The target was an antibiotic biosynthesis monooxygenase from Actinomycetes, and the binder was a nanobody.

Target sequence: MFIVANELVVDEMNQAQFESAFAQSMRATLPGVPGLLRASLLAPRETGHGYVSTLEFESEDAYRAYLESSAFRAAHPWPGRVPLVSSSLSTYSVHTDLTGGDLAAPGE

Starting nanobody: QVQLQESGGGLVQPGGSLRLSCAASGDVSRIAYLGWYRQSPGKQRELVATITARGNTDHVYSVKGRFTISRENAKNAWYLQMNSLKPEDTGVYYCHAAWGFWSGSWGQGTQVTVSS

Modelled complex:
């Protein structure tokens, strides 16, 4: 599994418009993307922290194919975007992954 | 982290040609996509042509056969060759580079005016 994380720092005055436009872009362009398992926008809980966008793909190849796709082009740019203070995109391979039954207590 | 600068705009007569350039600096190896967009007076910015990192190109119907997007990897530069220009091609032309979902940068724009 391949994770793409994008930290997006947004001035307080722009946060509501950013959230609306970002969510609209997600709903309009991400459904049906091959190999995309999950997409999230994480809102910060602490003053001065940025939002985090995550895309979870089956593989790095699925992500690279997404970057070549019409779905990617349709989001770049997205109408009604507000200026960001900054953004930083990072990619990750999942090293250790515990889900569902892996997290259930053994016989507890 | 990526800065873009357009150049090559100007005033040209109908039927003429211009070549726009978009020069990138900074972390340019990450650019997955570059698009040329234009904004006519009183209208929203619209897509003109795109090129991906693998070299796949696409052009909107109204410019097909007249405009060609291309890339010169050695110079981190992208071009829009505009031939057979028409008055309706008038506007500010922008390049936009993207490297991930909602990760991208705009240039400042270059004016193209097609007038007899």
């Amino acid at each position: 599994m391949f994770i793409v994380a994008n930290e997006l720092v947004v001035d307080e005055m722009n946060q509501a418009q950013f959230e609306s436009a970002f969510a609209q872009s997600m709903r309009a362009t991400l459904p049906g993307v091959p190999g995309l398992l999950r997409a999230s926008l994480l809102a910060p809980r602490e003053t001065g922290h940025g939002y985090v966008s995550t895309l979870e793909f089956e593989s790095e190849d699925a992500y690279r194919a997404y970057l070549e796709s019409s779905a990617f082009r349709a989001a770049h740019p997205w109408p009604g975007r507000v200026p960001l203070v900054s953004s930083s995109l990072s990619t990750y391979s999942v090293h250790t992954d515990l889900t569902g039954g892996d997290l259930a207590a053994p016989g507890e | 982290q990526v800065q873009l600068q357009e150049s090559g705009g100007g005033l040209v007569q109908p039927g003429g040609s211009l070549r726009l350039s978009c020069a990138a600096s900074g972390d340019v190896s990450r650019i997955a996509y570059l698009g040329w967009y234009r904004q006519s007076p009183g209208k929203q910015r619209e897509l003109v042509a795109t090129i991906t990192a693998r070299g796949n190109t696409d052009h909107v119907y109204s410019v097909k056969g007249r405009f060609t997007i291309s890339r010169e990897n050695a110079k981190n530069a992208w071009y829009l060759q505009m031939n057979s220009l028409k008055p309706e091609d008038t506007g500010v032309y922008y390049c936009h580079a993207a490297w991930g979902f909602w990760s991208g940068s705009w240039g400042q724009g270059t004016q193209v005016t097609v007038s007899s």

The site comprised helical target residues such as F22, S25, Y63, E68 and F72, strand residues such as N6, L55 and L89, and a loop containing H76. Numbering runs sequentially along each chain, not by an antibody scheme. All structures and binding outcomes here were computational estimates, and none was measured. Each variant was built on the best design so far, the baseline, and compared with it.

The first variant, F101L in the binder's CDR3, scored far below the starting design. The phenylalanine had nestled among the target's F22, S25, M26, L30, L55 and A75. Leucine kept the backbone hydrogen bond to the target's N6 but packed only against F22, suggesting that hydrophobicity alone could not replace a broad ring.

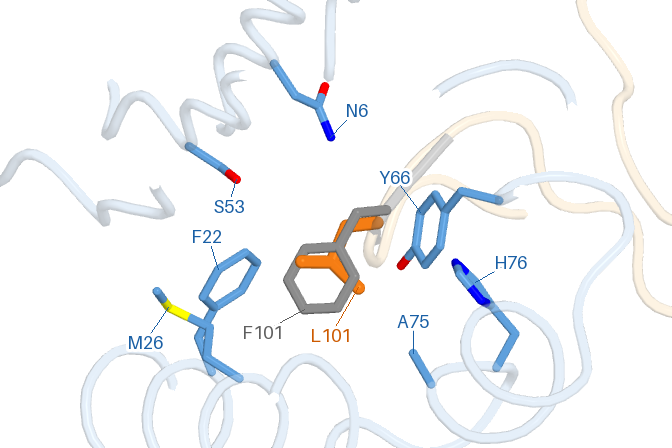
F101L near the target's N6, F22 and M26, with the old side chain gray, the new one orange and target residues blue. These views use one predicted model apiece and draw its polar contacts as dashes; the discussion ignores those that don't recur across predictions.

Y33G in CDR1, together with A98E in CDR3, ranked worse. Tyrosine had rested on the target's F72, R73 and H76 and hydrogen-bonded to the H76 backbone, whereas glycine made no lasting contact. Glutamate touched the target's F72 and H76, as alanine had. Either the lost packing or the added charge could have been responsible.

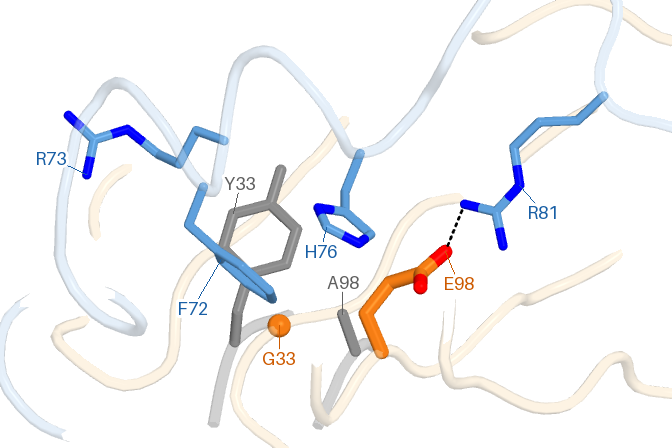
Y33G and A98E beside the target's F72, R73 and H76.

Pairing G100M with W102V in CDR3 was strongly disfavored by the calculation, which found no reliable binding arrangement. Glycine's backbone had bonded to the target's H76. Tryptophan had spanned the target's F18, A21, F22, S25, W78 and R81, a surface valine probably could not cover, though the two effects were not separable.

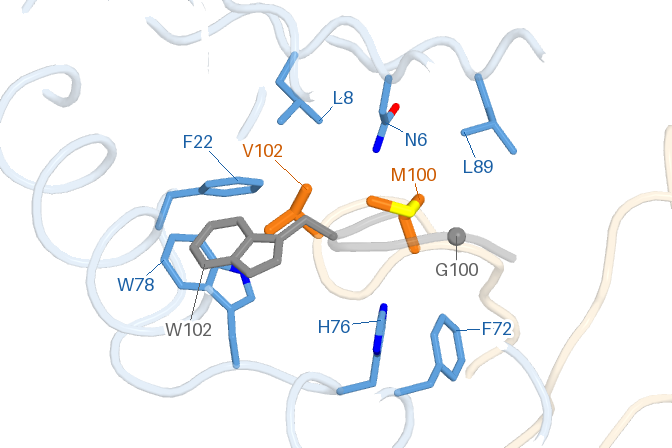
G100M and W102V with the target's F22, H76 and W78.

G100S alone underperformed in silico. Serine touched the target's L89 but gave up the backbone hydrogen bond to H76, and the binder's F101 lost contact with the target's L55. Even a small side chain apparently shifted the loop.

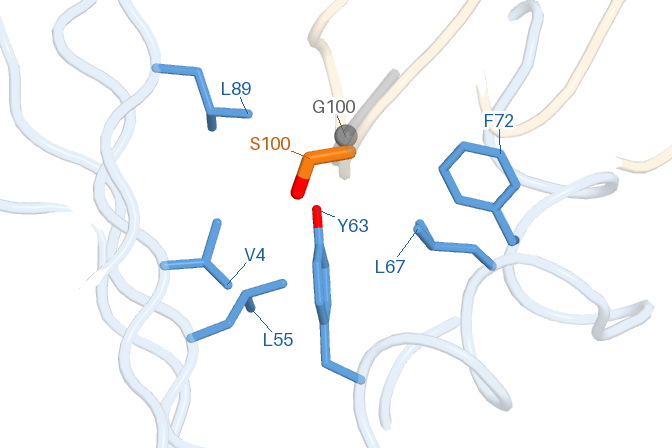
G100S near the target's L55, Y63 and L89.

G100H was predicted to be harmless, ranking level with the baseline, and was not adopted. Histidine kept the backbone bond to the target's H76, hydrogen-bonded to Y63 and packed against V4, N6, L55, Y63 and L89. These gains may have offset the binder's F101 losing its links to the target's N6 and L55.

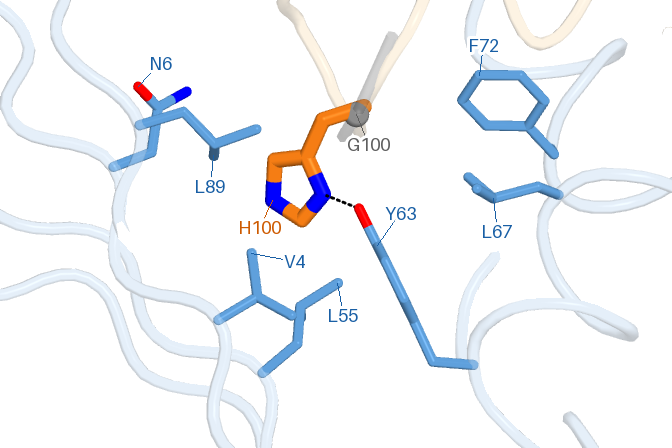
G100H among the target's V4, N6, Y63 and L89.

In CDR2, T52I with R54E ranked far worse. Both original residues had hydrogen-bonded to the target's E68, arginine through its backbone. Isoleucine could only pack there, while the new glutamate brought negative charge close to E68. Lost bonds and repulsion plausibly contributed, in unknown proportions.

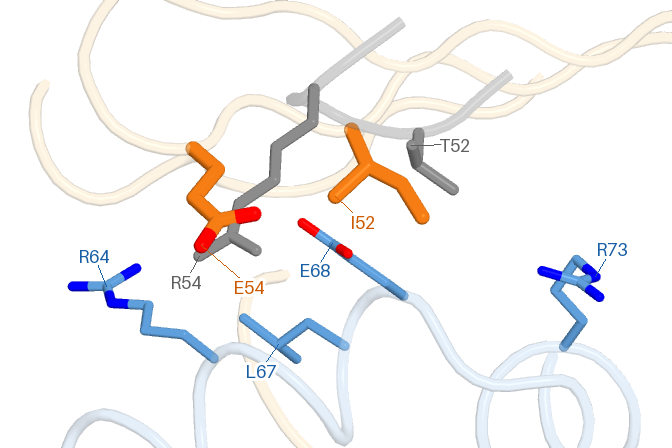
T52I and R54E around the target's E68.

Combining G100S and F101L was predicted to be very harmful, and no dependable model of the complex emerged. Separately, the first had cost the backbone bond to the target's H76 and the second most of the ring's packing. Neither appeared to rescue the other.

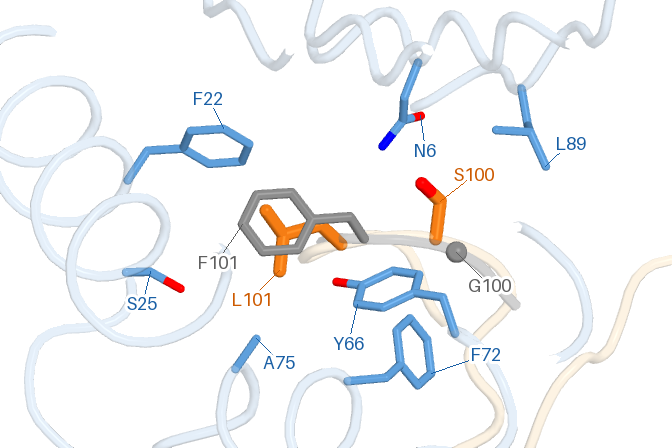
G100S and F101L near the target's N6, F22 and L89.

R54S scored about the same as the baseline and was not kept. Serine preserved the backbone bond to the target's E68 and replaced arginine's packing with a side-chain hydrogen bond. A positive charge thus seemed unnecessary beside this acid.

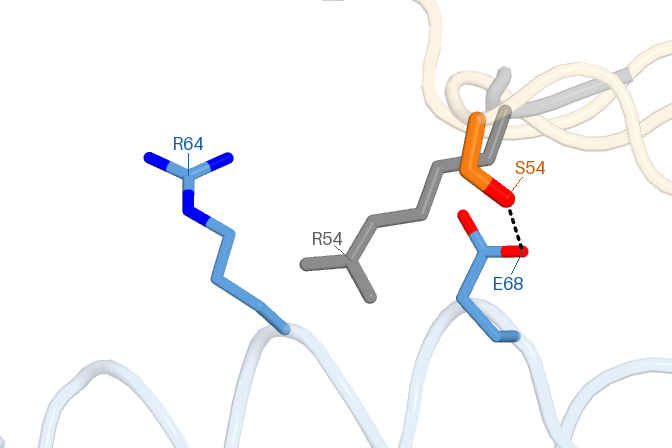
R54S beside the target's R64 and E68.

The calculation disfavored G100N. Asparagine retained the backbone bond to the target's H76, bonded to Y63 and touched L89, while the binder's F101 again left the target's L55. It packed less extensively than histidine had, perhaps too little to pay for disturbing the loop.

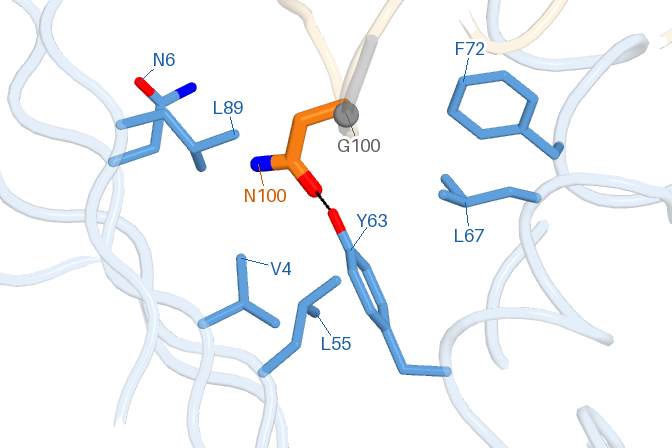
G100N near the target's L55, Y63 and L89.

W102E underperformed severely in silico, leaving no credible bound structure. Tryptophan had combined broad packing with a side-chain hydrogen bond to the target's S25 and backbone bonds to H76 and R81. A smaller, charged residue was probably a poor match for the nonpolar surface around the target's F18 and F22.

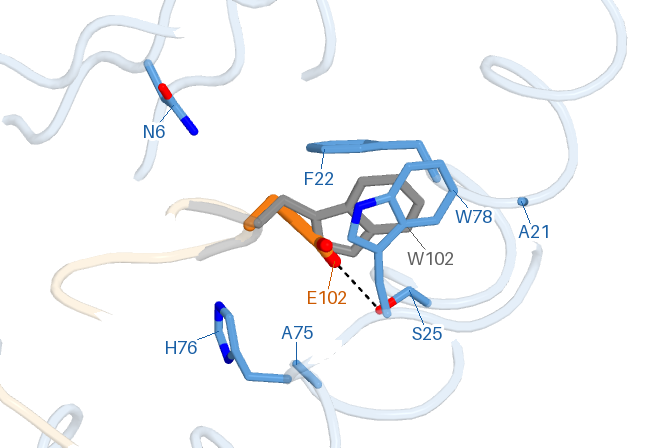
W102E with the target's F22, S25 and W78.

Y33L with W99F, in CDR1 and CDR3, outperformed the starting design in silico and became the new baseline. Leucine still packed against the target's F72 and R73 but lost H76, and the binder's A32 gained contact with the target's F72. Phenylalanine only grazed the target's Y63, L67 and L89, without tryptophan's backbone bond to Y63. These contacts did not clearly explain the gain, and neither substitution could be credited alone.

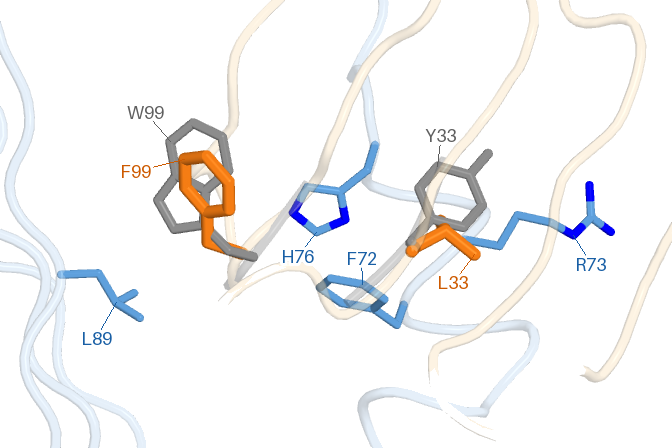
Y33L and W99F near the target's F72, R73 and L89.

A53Y in CDR2 ranked level with this baseline and was set aside. Alanine had scarcely reached the target's E68, and tyrosine bonded to it through the backbone. The ring itself found no partner, which may explain the indifference.

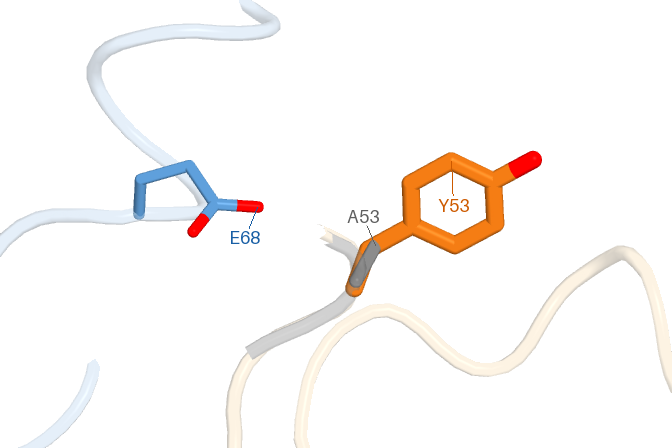
A53Y beside the target's E68.

F101G scored far below the baseline. Removing the ring erased its packing around the target's F22, M26 and L55, along with the backbone bond to N6. The new glycine bonded to the target's H76, but the binder's G100 lost that bond and W102 lost the target's N6 and F18. The ring seemingly also held its neighbors in place.

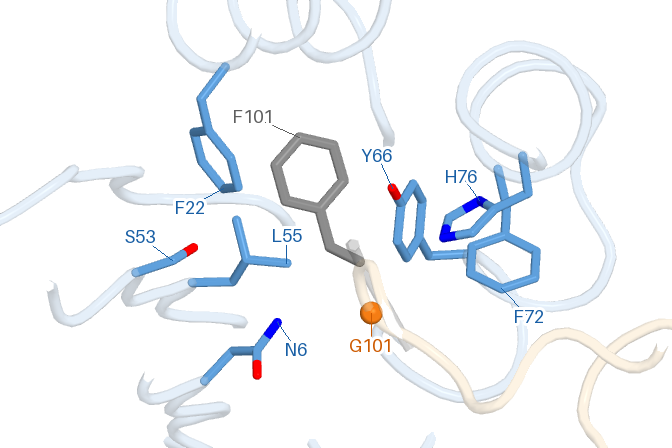
F101G near the target's N6, F22 and L55.

W102F was predicted to be strongly harmful. Phenylalanine still met the target's F22, S25 and W78 and picked up A75, but lost F18, A21, R81 and the hydrogen bonds to S25 and N6. Aromatic character was apparently insufficient without tryptophan's reach and ring NH donor.

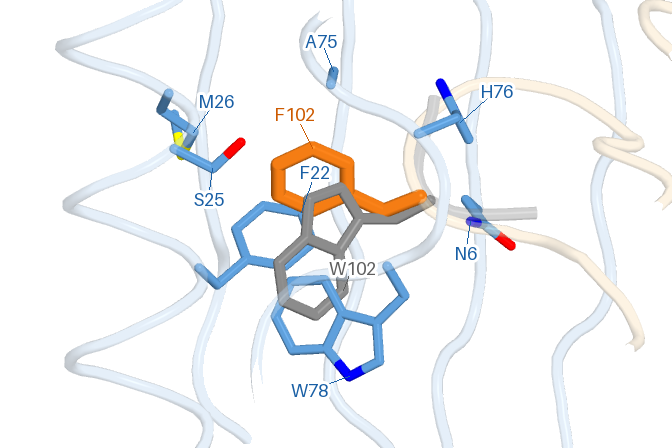
W102F with the target's F22, S25, A75 and W78.

G100M by itself ranked far worse. Methionine packed against the target's Y63, L67 and L89, but the backbone bond to H76 passed to the binder's F101. The binder's Y37 lost its own bond to the target's H76, and W102 lost its bond to N6. Since histidine had been tolerated, a displaced loop seemed a better explanation than bulk alone.

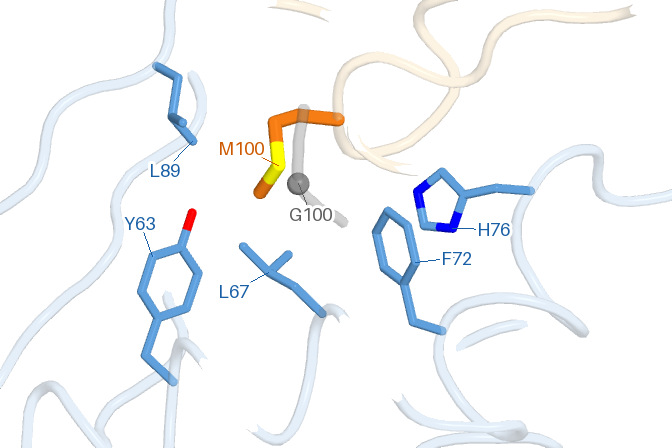
G100M among the target's Y63, L67 and L89.

L33Y with G100D was heavily disfavored by the calculation. The restored tyrosine touched the target's F72 and R73, as leucine had. Aspartate kept the backbone bond to the target's H76, touched L89 and bonded to N6, while the binder's W102 lost its bonds to the target's N6 and S25. Aspartate may have competed for N6, though its effect was not isolated.

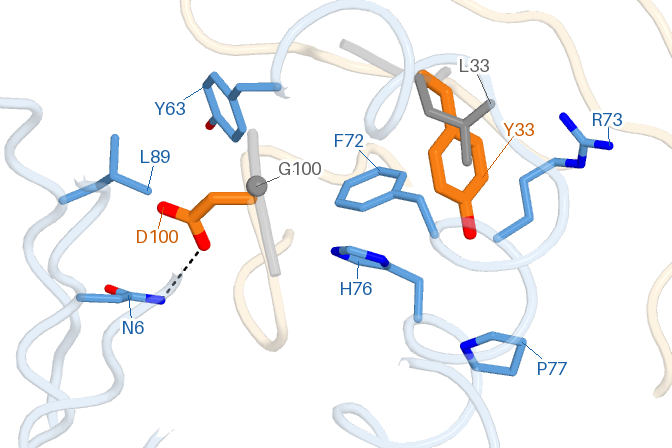
L33Y and G100D with the target's N6, F72, R73 and L89.

R54S, now on the baseline carrying Y33L and W99F, scored above it and was kept. As before, serine traded arginine's packing for a side-chain hydrogen bond to the target's E68 and retained the backbone bond. A short hydroxyl seemed to suit this carboxylate, but the contacts did not reveal why the benefit appeared only in this background.

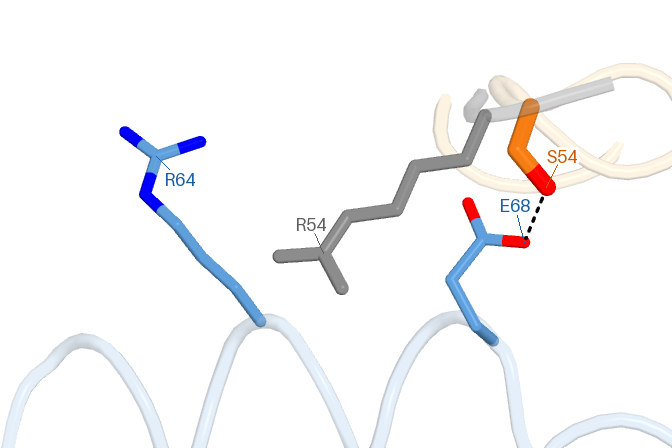
R54S with the target's R64 and E68.

The best design overall carried Y33L, R54S and W99F. It ranked far better than the start, with a confidently predicted interface.

Final nanobody: QVQLQESGGGLVQPGGSLRLSCAASGDVSRIALLGWYRQSPGKQRELVATITASGNTDHVYSVKGRFTISRENAKNAWYLQMNSLKPEDTGVYYCHAAFGFWSGSWGQGTQVTVSS

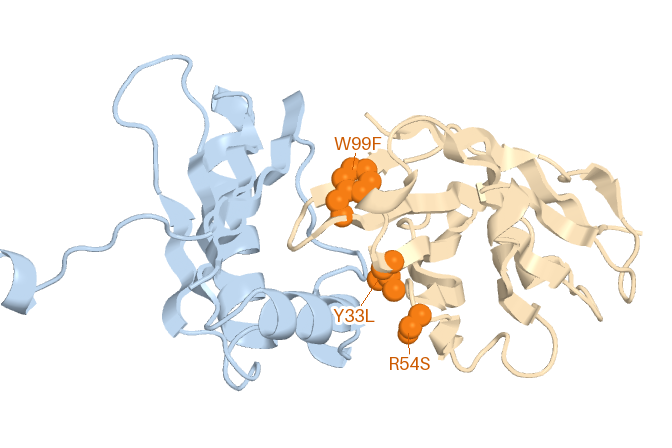
The final complex, with the target pale blue, the binder pale orange and side chains that differ from the start as orange spheres.

For this target, the predictions favored an interface built on two CDR3 aromatics: the binder's F101 among the target's F22, M26, L30 and L55, and its W102 across the target's F18, A21 and F22, hydrogen-bonded to S25. Every replacement tried at either position was strongly disfavored. Glycine was the preferred residue at binder position 100, with its backbone bonded to the target's H76, and only histidine matched it.

Around that core, the calculation favored small hydroxyl side chains, the binder's T52 and S54, facing the target's E68. It also favored leucine at binder position 33, against the target's F72 and R73, when paired with phenylalanine at 99. The predictions argued against shrinking either core aromatic or adding contacts that displaced CDR3. Acidic substitutions at binder positions 54, 98, 100 and 102 also appeared only in disfavored variants, although just the last was tested alone.